The target is NADH dehydrogenase, subunit 9, from Alphaproteobacteria.

Target sequence: MSADRGIPDLNNALADALAAIPGVASVVERDGALWADAPLLEVEAMAAAMAGLGIRLGTVTAIPHAGDAESTVIYHYIDEHRVINVKTRTRNGALASLAPFVRAASWAEREIRDLFAVEFPGHPNPVPLIRPDGIDTATLREAMCRPATVTRKPASPLASPSAPRPVARS

Starting minibinder sequence: NNLSFFERTLAKRRAYHGILRLFYLIVYKGWSFDDIEKYAEEKIMPSFSEEDKRILRKMIEKLKENSLAEVLEKFFL

Predicted complex (target, then binder):
Amino acid sequence: MSADRGIPDLNNALADALAAIPGVASVVERDGALWADAPLLEVEAMAAAMAGLGIRLGTVTAIPHAGDAESTVIYHYIDEHRVINVKTRTRNGALASLAPFVRAASWAEREIRDLFAVEFPGHPNPVPLIRPDGIDTATLREAMCRPATVTRKPASPLASPSAPRPVARS
Amino acid sequence: NNLSFFERTLAKRRAYHGILRLFYLIVYKGWSFDDIEKYAEEKIMPSFSEEDKRILRKMIEKLKENSLAEVLEKFFL
Repeated sequence: MSADRGIPDLNNALADALAAIPGVASVVERDGALWADAPLLEVEAMAAAMAGLGIRLGTVTAIPHAGDAESTVIYHYIDEHRVINVKTRTRNGALASLAPFVRAASWAEREIRDLFAVEFPGHPNPVPLIRPDGIDTATLREAMCRPATVTRKPASPLASPSAPRPVARS
Repeated sequence: NNLSFFERTLAKRRAYHGILRLFYLIVYKGWSFDDIEKYAEEKIMPSFSEEDKRILRKMIEKLKENSLAEVLEKFFL
């Protein structure tokens, strides 16, 4: 059974090459992009395959899961004609780092670690980037999984949002 | 020169980072949605494409009723 109307003139060779990457379960087109679903993704094999195809990594994003410690992680690759999204997930809150094989992943993985408490074993520079002072990443991650109105205190604008403030330490 | 293609795909990433920054202000600085909307329009969006402005505005509206995780899933999957 094929997908319905709207199937574009895809490069079947590209879709076949993506499907051959270890851990990729399926490849579909959606909204003008290719989506590879790869819950068991082997990141080194992906990096090698993409390099062989001349496809460059644009960035890495993550979406934390409510109710467990896992996150969806999406590698956004780009060729001249389309976006290729490789979707995977963490296992035990971790996902092997792509950064040793694709330098462009380094900054995004550090950001994801700081914001979503995802561990990236093998990352060559695991220094925190943007961890808020006085709070750990687990607390921040939990706040992301509740409605924002539940997590914020009532507004009391004693100072302009643009005013500089001294760092408050406790 | 294919830099414009990369710039177009980078545009959604600006909205992604924008909403993360605004969420920080709500949670850690206690800013209201009115405050973050004004800040987004004045300090974040001037460098955005019109499409990214629309995306970020929609994300802010959804954030009023949903978790950040739900908003990220809806817009970036």

All structures and outcomes here are computed predictions, untested by experiment.

The first design changes binder Phe5 to Arg and Ser67 to Leu, which together are expected to weaken binding. In helix 1, Phe5 rests against target His81 and Arg82, whereas Arg only grazes His81. In the loop before helix 4, Leu67 keeps the serine's contacts with target Cys145 and Arg146 and adds Pro147, but the binder shifts and its Ala69 leaves Cys145. Neither substitution can be blamed alone, and the start remains the running best.

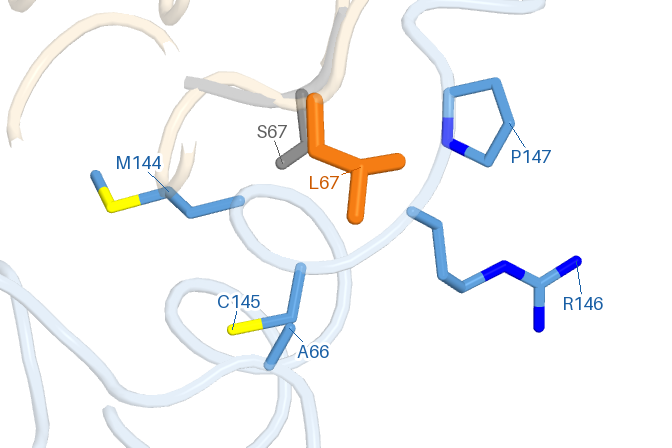
Ser67 to Leu, with the old side chain gray, the new one orange, and target residues including Cys145, Arg146 and Pro147 blue. The close-ups each come from a single predicted structure, whose polar contacts are dashed; some don't hold up in repeat predictions, and the text doesn't count them.

Under Ser32 to Trp, the interface is predicted to become neither stronger nor weaker. This loop serine hardly reaches target Arg152, while Trp lies along Thr151 to Pro154 and meets Arg165 as the binder repositions. The broader contact brings no evident gain, so Ser32 stays.

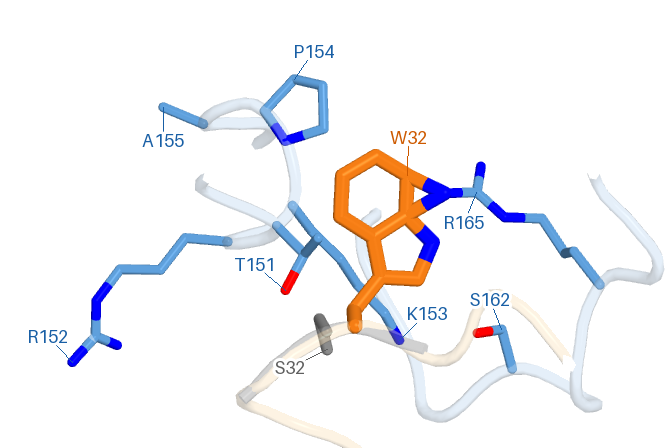
Ser32 to Trp, with target Thr151, Arg152, Lys153, Pro154 and Arg165.

Relative to the running best, a design with Ser67 to Asp and Glu73 to Asp is predicted to bind worse. Ser67 originally sits against target Cys145 and Arg146, and Glu73, in helix 4, brushes target Ile63. The variant cannot be placed reliably on the target, so its contacts are unknown. Both substitutions are dropped.

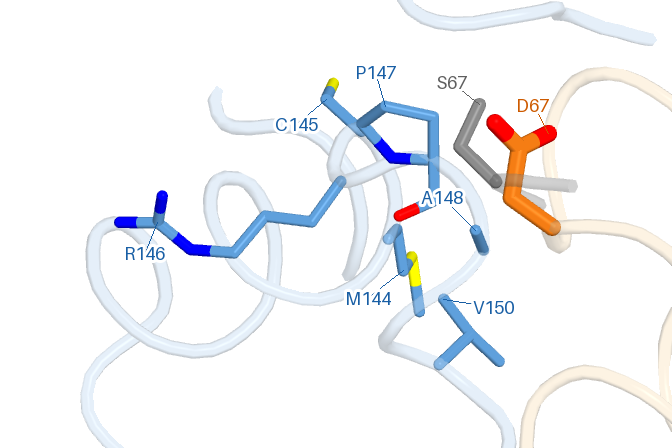
Ser67 to Asp, with target Met144 through Ala148 and Val150.

Ser67 to Asp alone is also expected to weaken binding, so the loss does not require the change at binder position 73. Again there is no dependable bound arrangement. A carboxylate may be poorly tolerated beside target Cys145, even with Arg146 nearby, but no modelled contact confirms this.

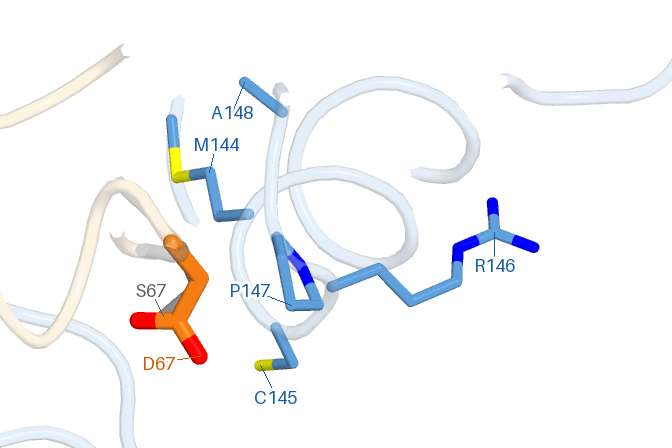
Ser67 to Asp, with target Cys145, Arg146 and Pro147.

With Trp31 to Val, the modelled interface is about as strong as before. This loop tryptophan only skims target Arg152, and Val finds no lasting partner, while binder Tyr16 gains contact with target Phe116. The large ring appears to add little at the interface, though the running best retains it.

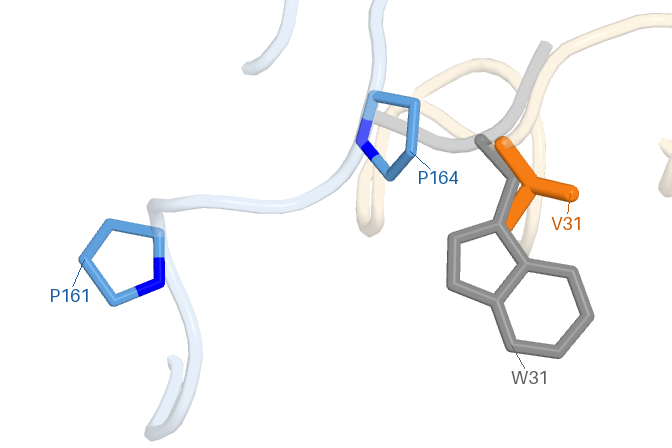
Trp31 to Val, with target Pro161 and Pro164.

Relative to the running best, Phe5 to Ala combined with Phe6 to Arg is predicted to bind better. Position 5 trades target His81 and Arg82 for Gly32 and Val83. Arg6 preserves the contact with target Ile78, adds Glu80 and hydrogen bonds to the Asp79 backbone, while binder Arg8 gains a hydrogen bond to the backbone of target Asp31. Arginine's long stem and positive tip plausibly suit a hydrophobic spot with acidic neighbours, but the credit belongs to the pair. Both are carried forward.

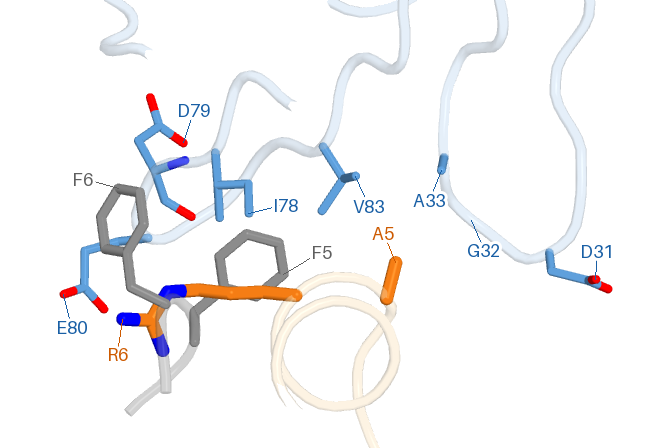
Phe5 to Ala and Phe6 to Arg, with the old binder laid onto the new pose, near target Gly32, Ile78, Asp79, Glu80 and Val83.

Thr9 to Arg is expected to weaken binding. In helix 1, Thr9 fits against target Ile78 and Val83, and Arg holds only Val83. The binder moves, bringing its Phe33 to target Thr149 but separating Ala5 from target Gly32 and breaking the Arg8 hydrogen bond. A long, charged side chain seems ill suited to this hydrophobic patch, and Thr9 stays.

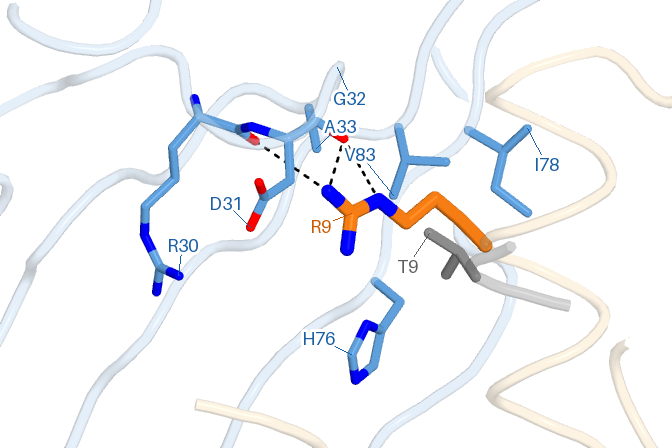
Thr9 to Arg, with target Asp31, Gly32, Ile78 and Val83.

Under Phe76 to Leu, the interface is predicted to become much stronger. The phenylalanine, in helix 4, makes only glancing contact with target Trp35, Ile63 and Ile74, whereas Leu settles against Thr61 and Ile63. An aliphatic side chain probably fits these strand residues more closely than a rigid ring can. Leu76 joins the running best.

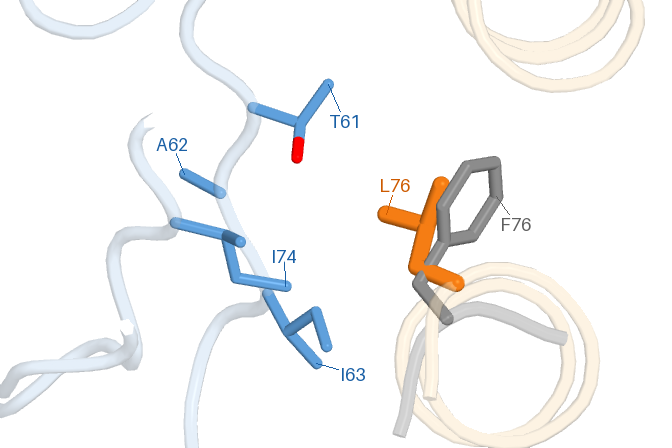
Phe76 to Leu, with target Thr61, Ile63 and Ile74.

Compared with the running best, Arg8 to His is predicted to bind worse. In helix 1, Arg8 hydrogen bonds to the backbone of target Asp31, and His, likely too short to do so, makes no stable contact. As the binder shifts, its Ala5 exchanges target Gly32 for Arg82, Arg6 leaves target Glu80, and Thr9 leaves target Val83. Arg8 is retained.

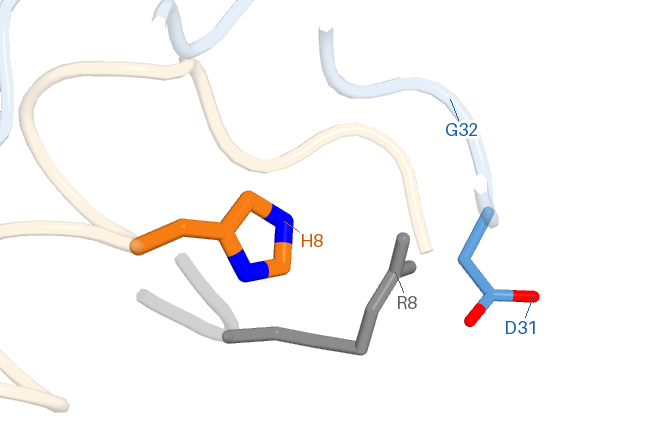
Arg8 to His, with target Asp31 and Gly32.

Lys64 to Glu is expected to leave binding as is. In helix 3, Lys64 scarcely meets target Thr149, while Glu forms a salt bridge with target Arg152. Binder Ala5 also loses target Val83. The charge pair may gain little over interacting with water, and it is not carried forward.

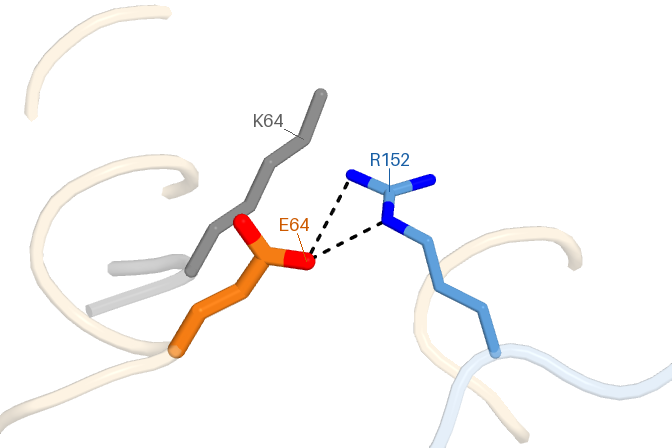
Lys64 to Glu, with target Arg152.

Under Ala5 to Tyr, the computed interface becomes weaker. Tyr keeps target Gly32 but swaps Val83 for Asp31, while binder Arg6 loses target Ile78 and the Arg8 hydrogen bond disappears. Added contacts from binder Tyr24 and Tyr28 to target Pro132, and from binder Phe33 to target Ala148, do not compensate. Bulk here may unseat the neighbouring residues, a reading consistent with the earlier Phe5 and Arg5 designs. Ala5 stays.

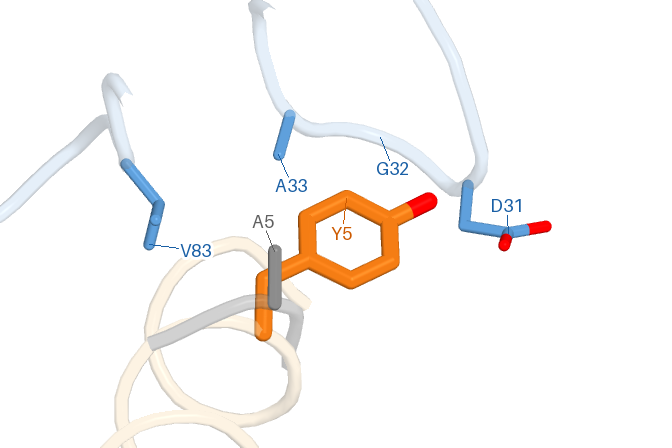
Ala5 to Tyr, with target Asp31, Gly32, Ala33 and Val83.

Relative to the running best, Ala69 to Met is predicted to bind worse. Near the start of helix 4, Met preserves the alanine's packing against target Pro64 and Cys145 and its backbone hydrogen bond with Met144, and also reaches His65 and Ala66. However, binder Ala5, Arg6 and Arg8 lose target Val83, Glu80 and Asp31, respectively. Accommodating the larger residue may loosen helix 1, and Ala69 is kept.

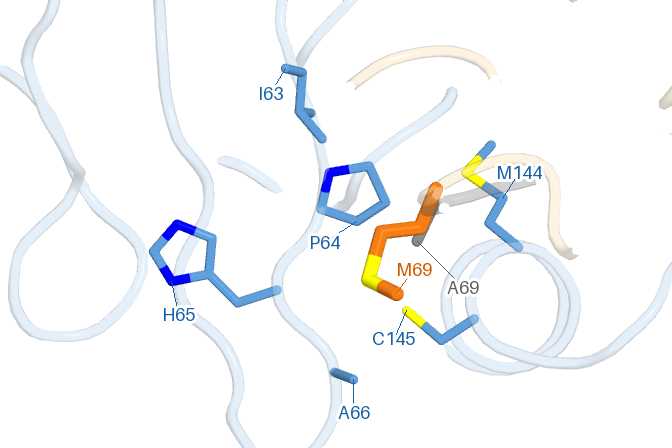
Ala69 to Met, with target Pro64, His65, Ala66, Met144 and Cys145.

Val27 to Arg is expected to weaken binding. Late in helix 1, Val27 touches target Leu140. Arg instead stretches across target Ala143, Met144, Arg146 and Ala148, hydrogen bonding to the Arg146 backbone. Binder Phe23 also loses Leu140, and Ala5 and Arg6 part from target Val83 and Glu80. The lost packing seems to outweigh the new contacts, so Val27 remains.

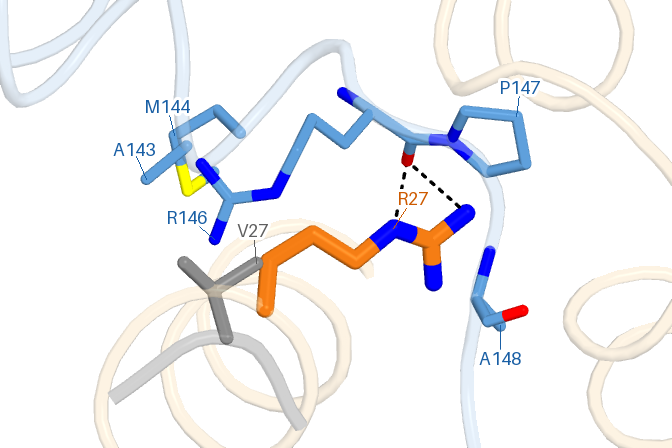
Val27 to Arg, with the old binder laid onto the new pose, near target Ala143, Met144, Arg146 and Ala148.

With Leu68 to Val, the interface is predicted to become weaker. Either residue, at the start of helix 4, lies against target Met144 and shares a backbone hydrogen bond with it. The difference appears elsewhere, as binder Phe23 and Val27 both lose target Leu140. The longer leucine may support this hydrophobic cluster, and it is retained.

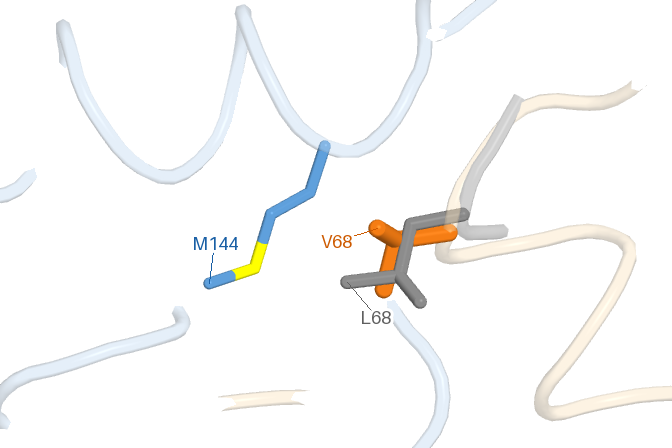
Leu68 to Val, with target Met144.

Against the running best, Leu76 to Met is predicted to bind about the same. Met holds target Thr61 but gives up Ile63 as the binder adjusts its position. This fits the idea that the site favors aliphatic side chains over the original ring without demanding one exact shape. Leu76 stays.

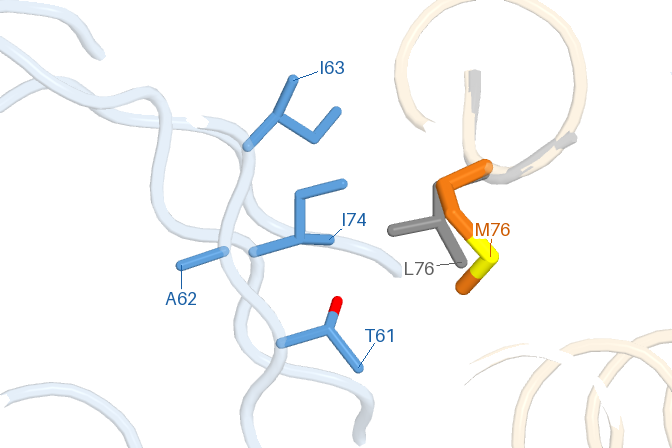
Leu76 to Met, with target Thr61, Ile63 and Ile74.

Ser67 to Ala together with Leu68 to Lys is expected to weaken binding greatly. The original residues engage target Met144, Cys145 and Arg146, but the variant's placement is too uncertain to describe new contacts. Putting a charge against Met144 is a plausible cause, as is removing the serine hydroxyl, and this design cannot separate them. Neither substitution is kept.

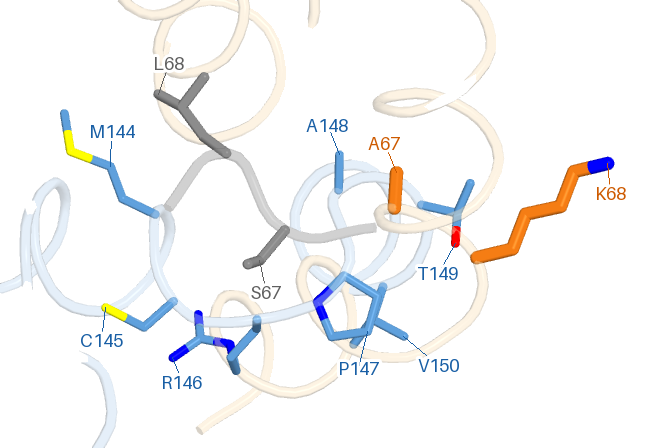
Ser67 to Ala and Leu68 to Lys, with the variant laid onto the earlier design's pose, near target Met144 through Val150.

Under Arg13 to Ile, the interface is predicted to become stronger. In helix 1, Arg13 contacts target Thr59, and Ile keeps that contact while adding His76. Binder Ala5 and Thr9 lose target Val83 and Ile78, respectively. Even so, a compact hydrophobic residue seems to suit this strand surface better than a long, charged one. Ile13 is carried forward.

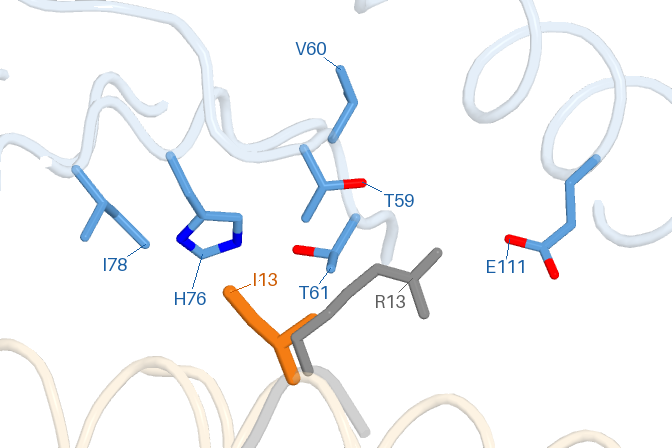
Arg13 to Ile, with target Thr59, Thr61, His76 and Ile78.

Relative to the running best, Tyr28 to Arg is predicted to bind about equally well. Toward the end of helix 1, Tyr28 leans on target Ile135. Arg maintains this, extends over Asp133 and Gly134, and forms both a salt bridge with Asp133 and a hydrogen bond to its backbone. Binder Arg6 also regains its bond to target Asp79, and Thr9 its contact with target Ile78. These additions do not explain the unchanged outcome, and Tyr28 stays.

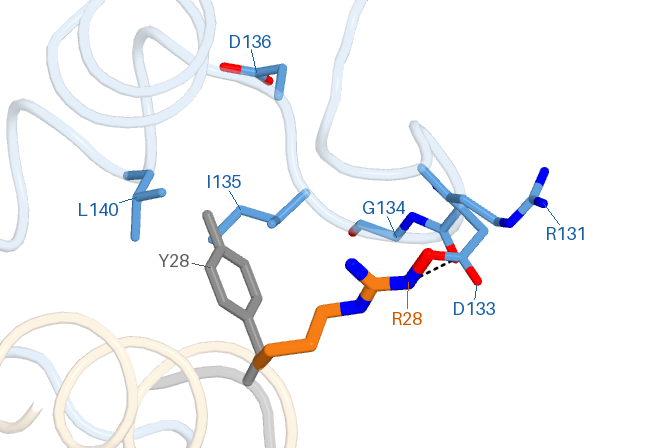
Tyr28 to Arg, with target Asp133, Gly134 and Ile135.

The best design overall carries Phe5 to Ala, Phe6 to Arg, Arg13 to Ile and Phe76 to Leu. It is predicted to bind far better than the start, and its interface is modelled with confidence.

Final sequence: NNLSARERTLAKIRAYHGILRLFYLIVYKGWSFDDIEKYAEEKIMPSFSEEDKRILRKMIEKLKENSLAEVLEKFLL

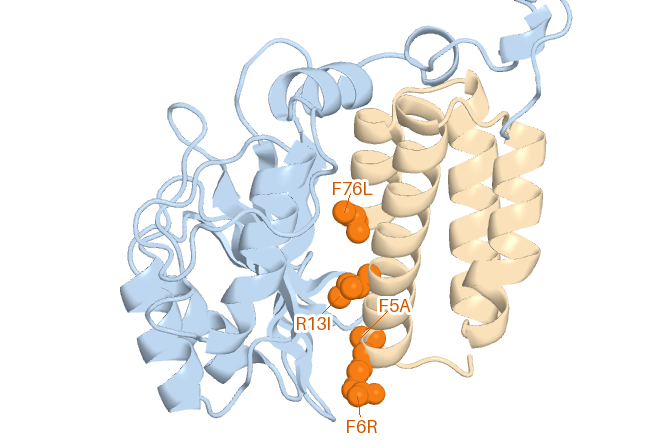
The final complex, with the target pale blue, the binder pale orange and side chains that differ from the start as orange spheres.

The predictions favor a binder that meets this target mainly through helices 1 and 4. Early in helix 1, they favor a small residue at position 5, by target Gly32, paired with Arg6 over target Ile78 and Glu80. Binder Arg8 reaches the backbone of target Asp31, compact Thr9 sits on target Val83, and hydrophobic Ile13 covers target Thr59 and His76. Further along, binder Tyr16 and Leu20 meet target Phe116, His17 hydrogen bonds to target Glu111, and Phe23 covers target Leu140, Ala143 and Met144, although alternatives at these positions are untested.

Around helix 4, the predictions favor keeping Ser67, Leu68 and a small Ala69, with the latter two bonding backbone to backbone with target Met144. Position 76 does best with an aliphatic side chain, Leu or Met, near target Thr61 and Ile63, flanked by binder Leu72 and Leu77. The changes to avoid are bulk at binder positions 5 and 69, His at 8, Arg at 9 or 27, Asp at 67, and shortening Leu68 or perhaps giving it a charge. Extra contacts from positions 28, 32 and 64 to the target's loops, even salt bridges, leave predicted binding about the same, whereas the single substitutions that improve it both fit aliphatic side chains against the target's strands.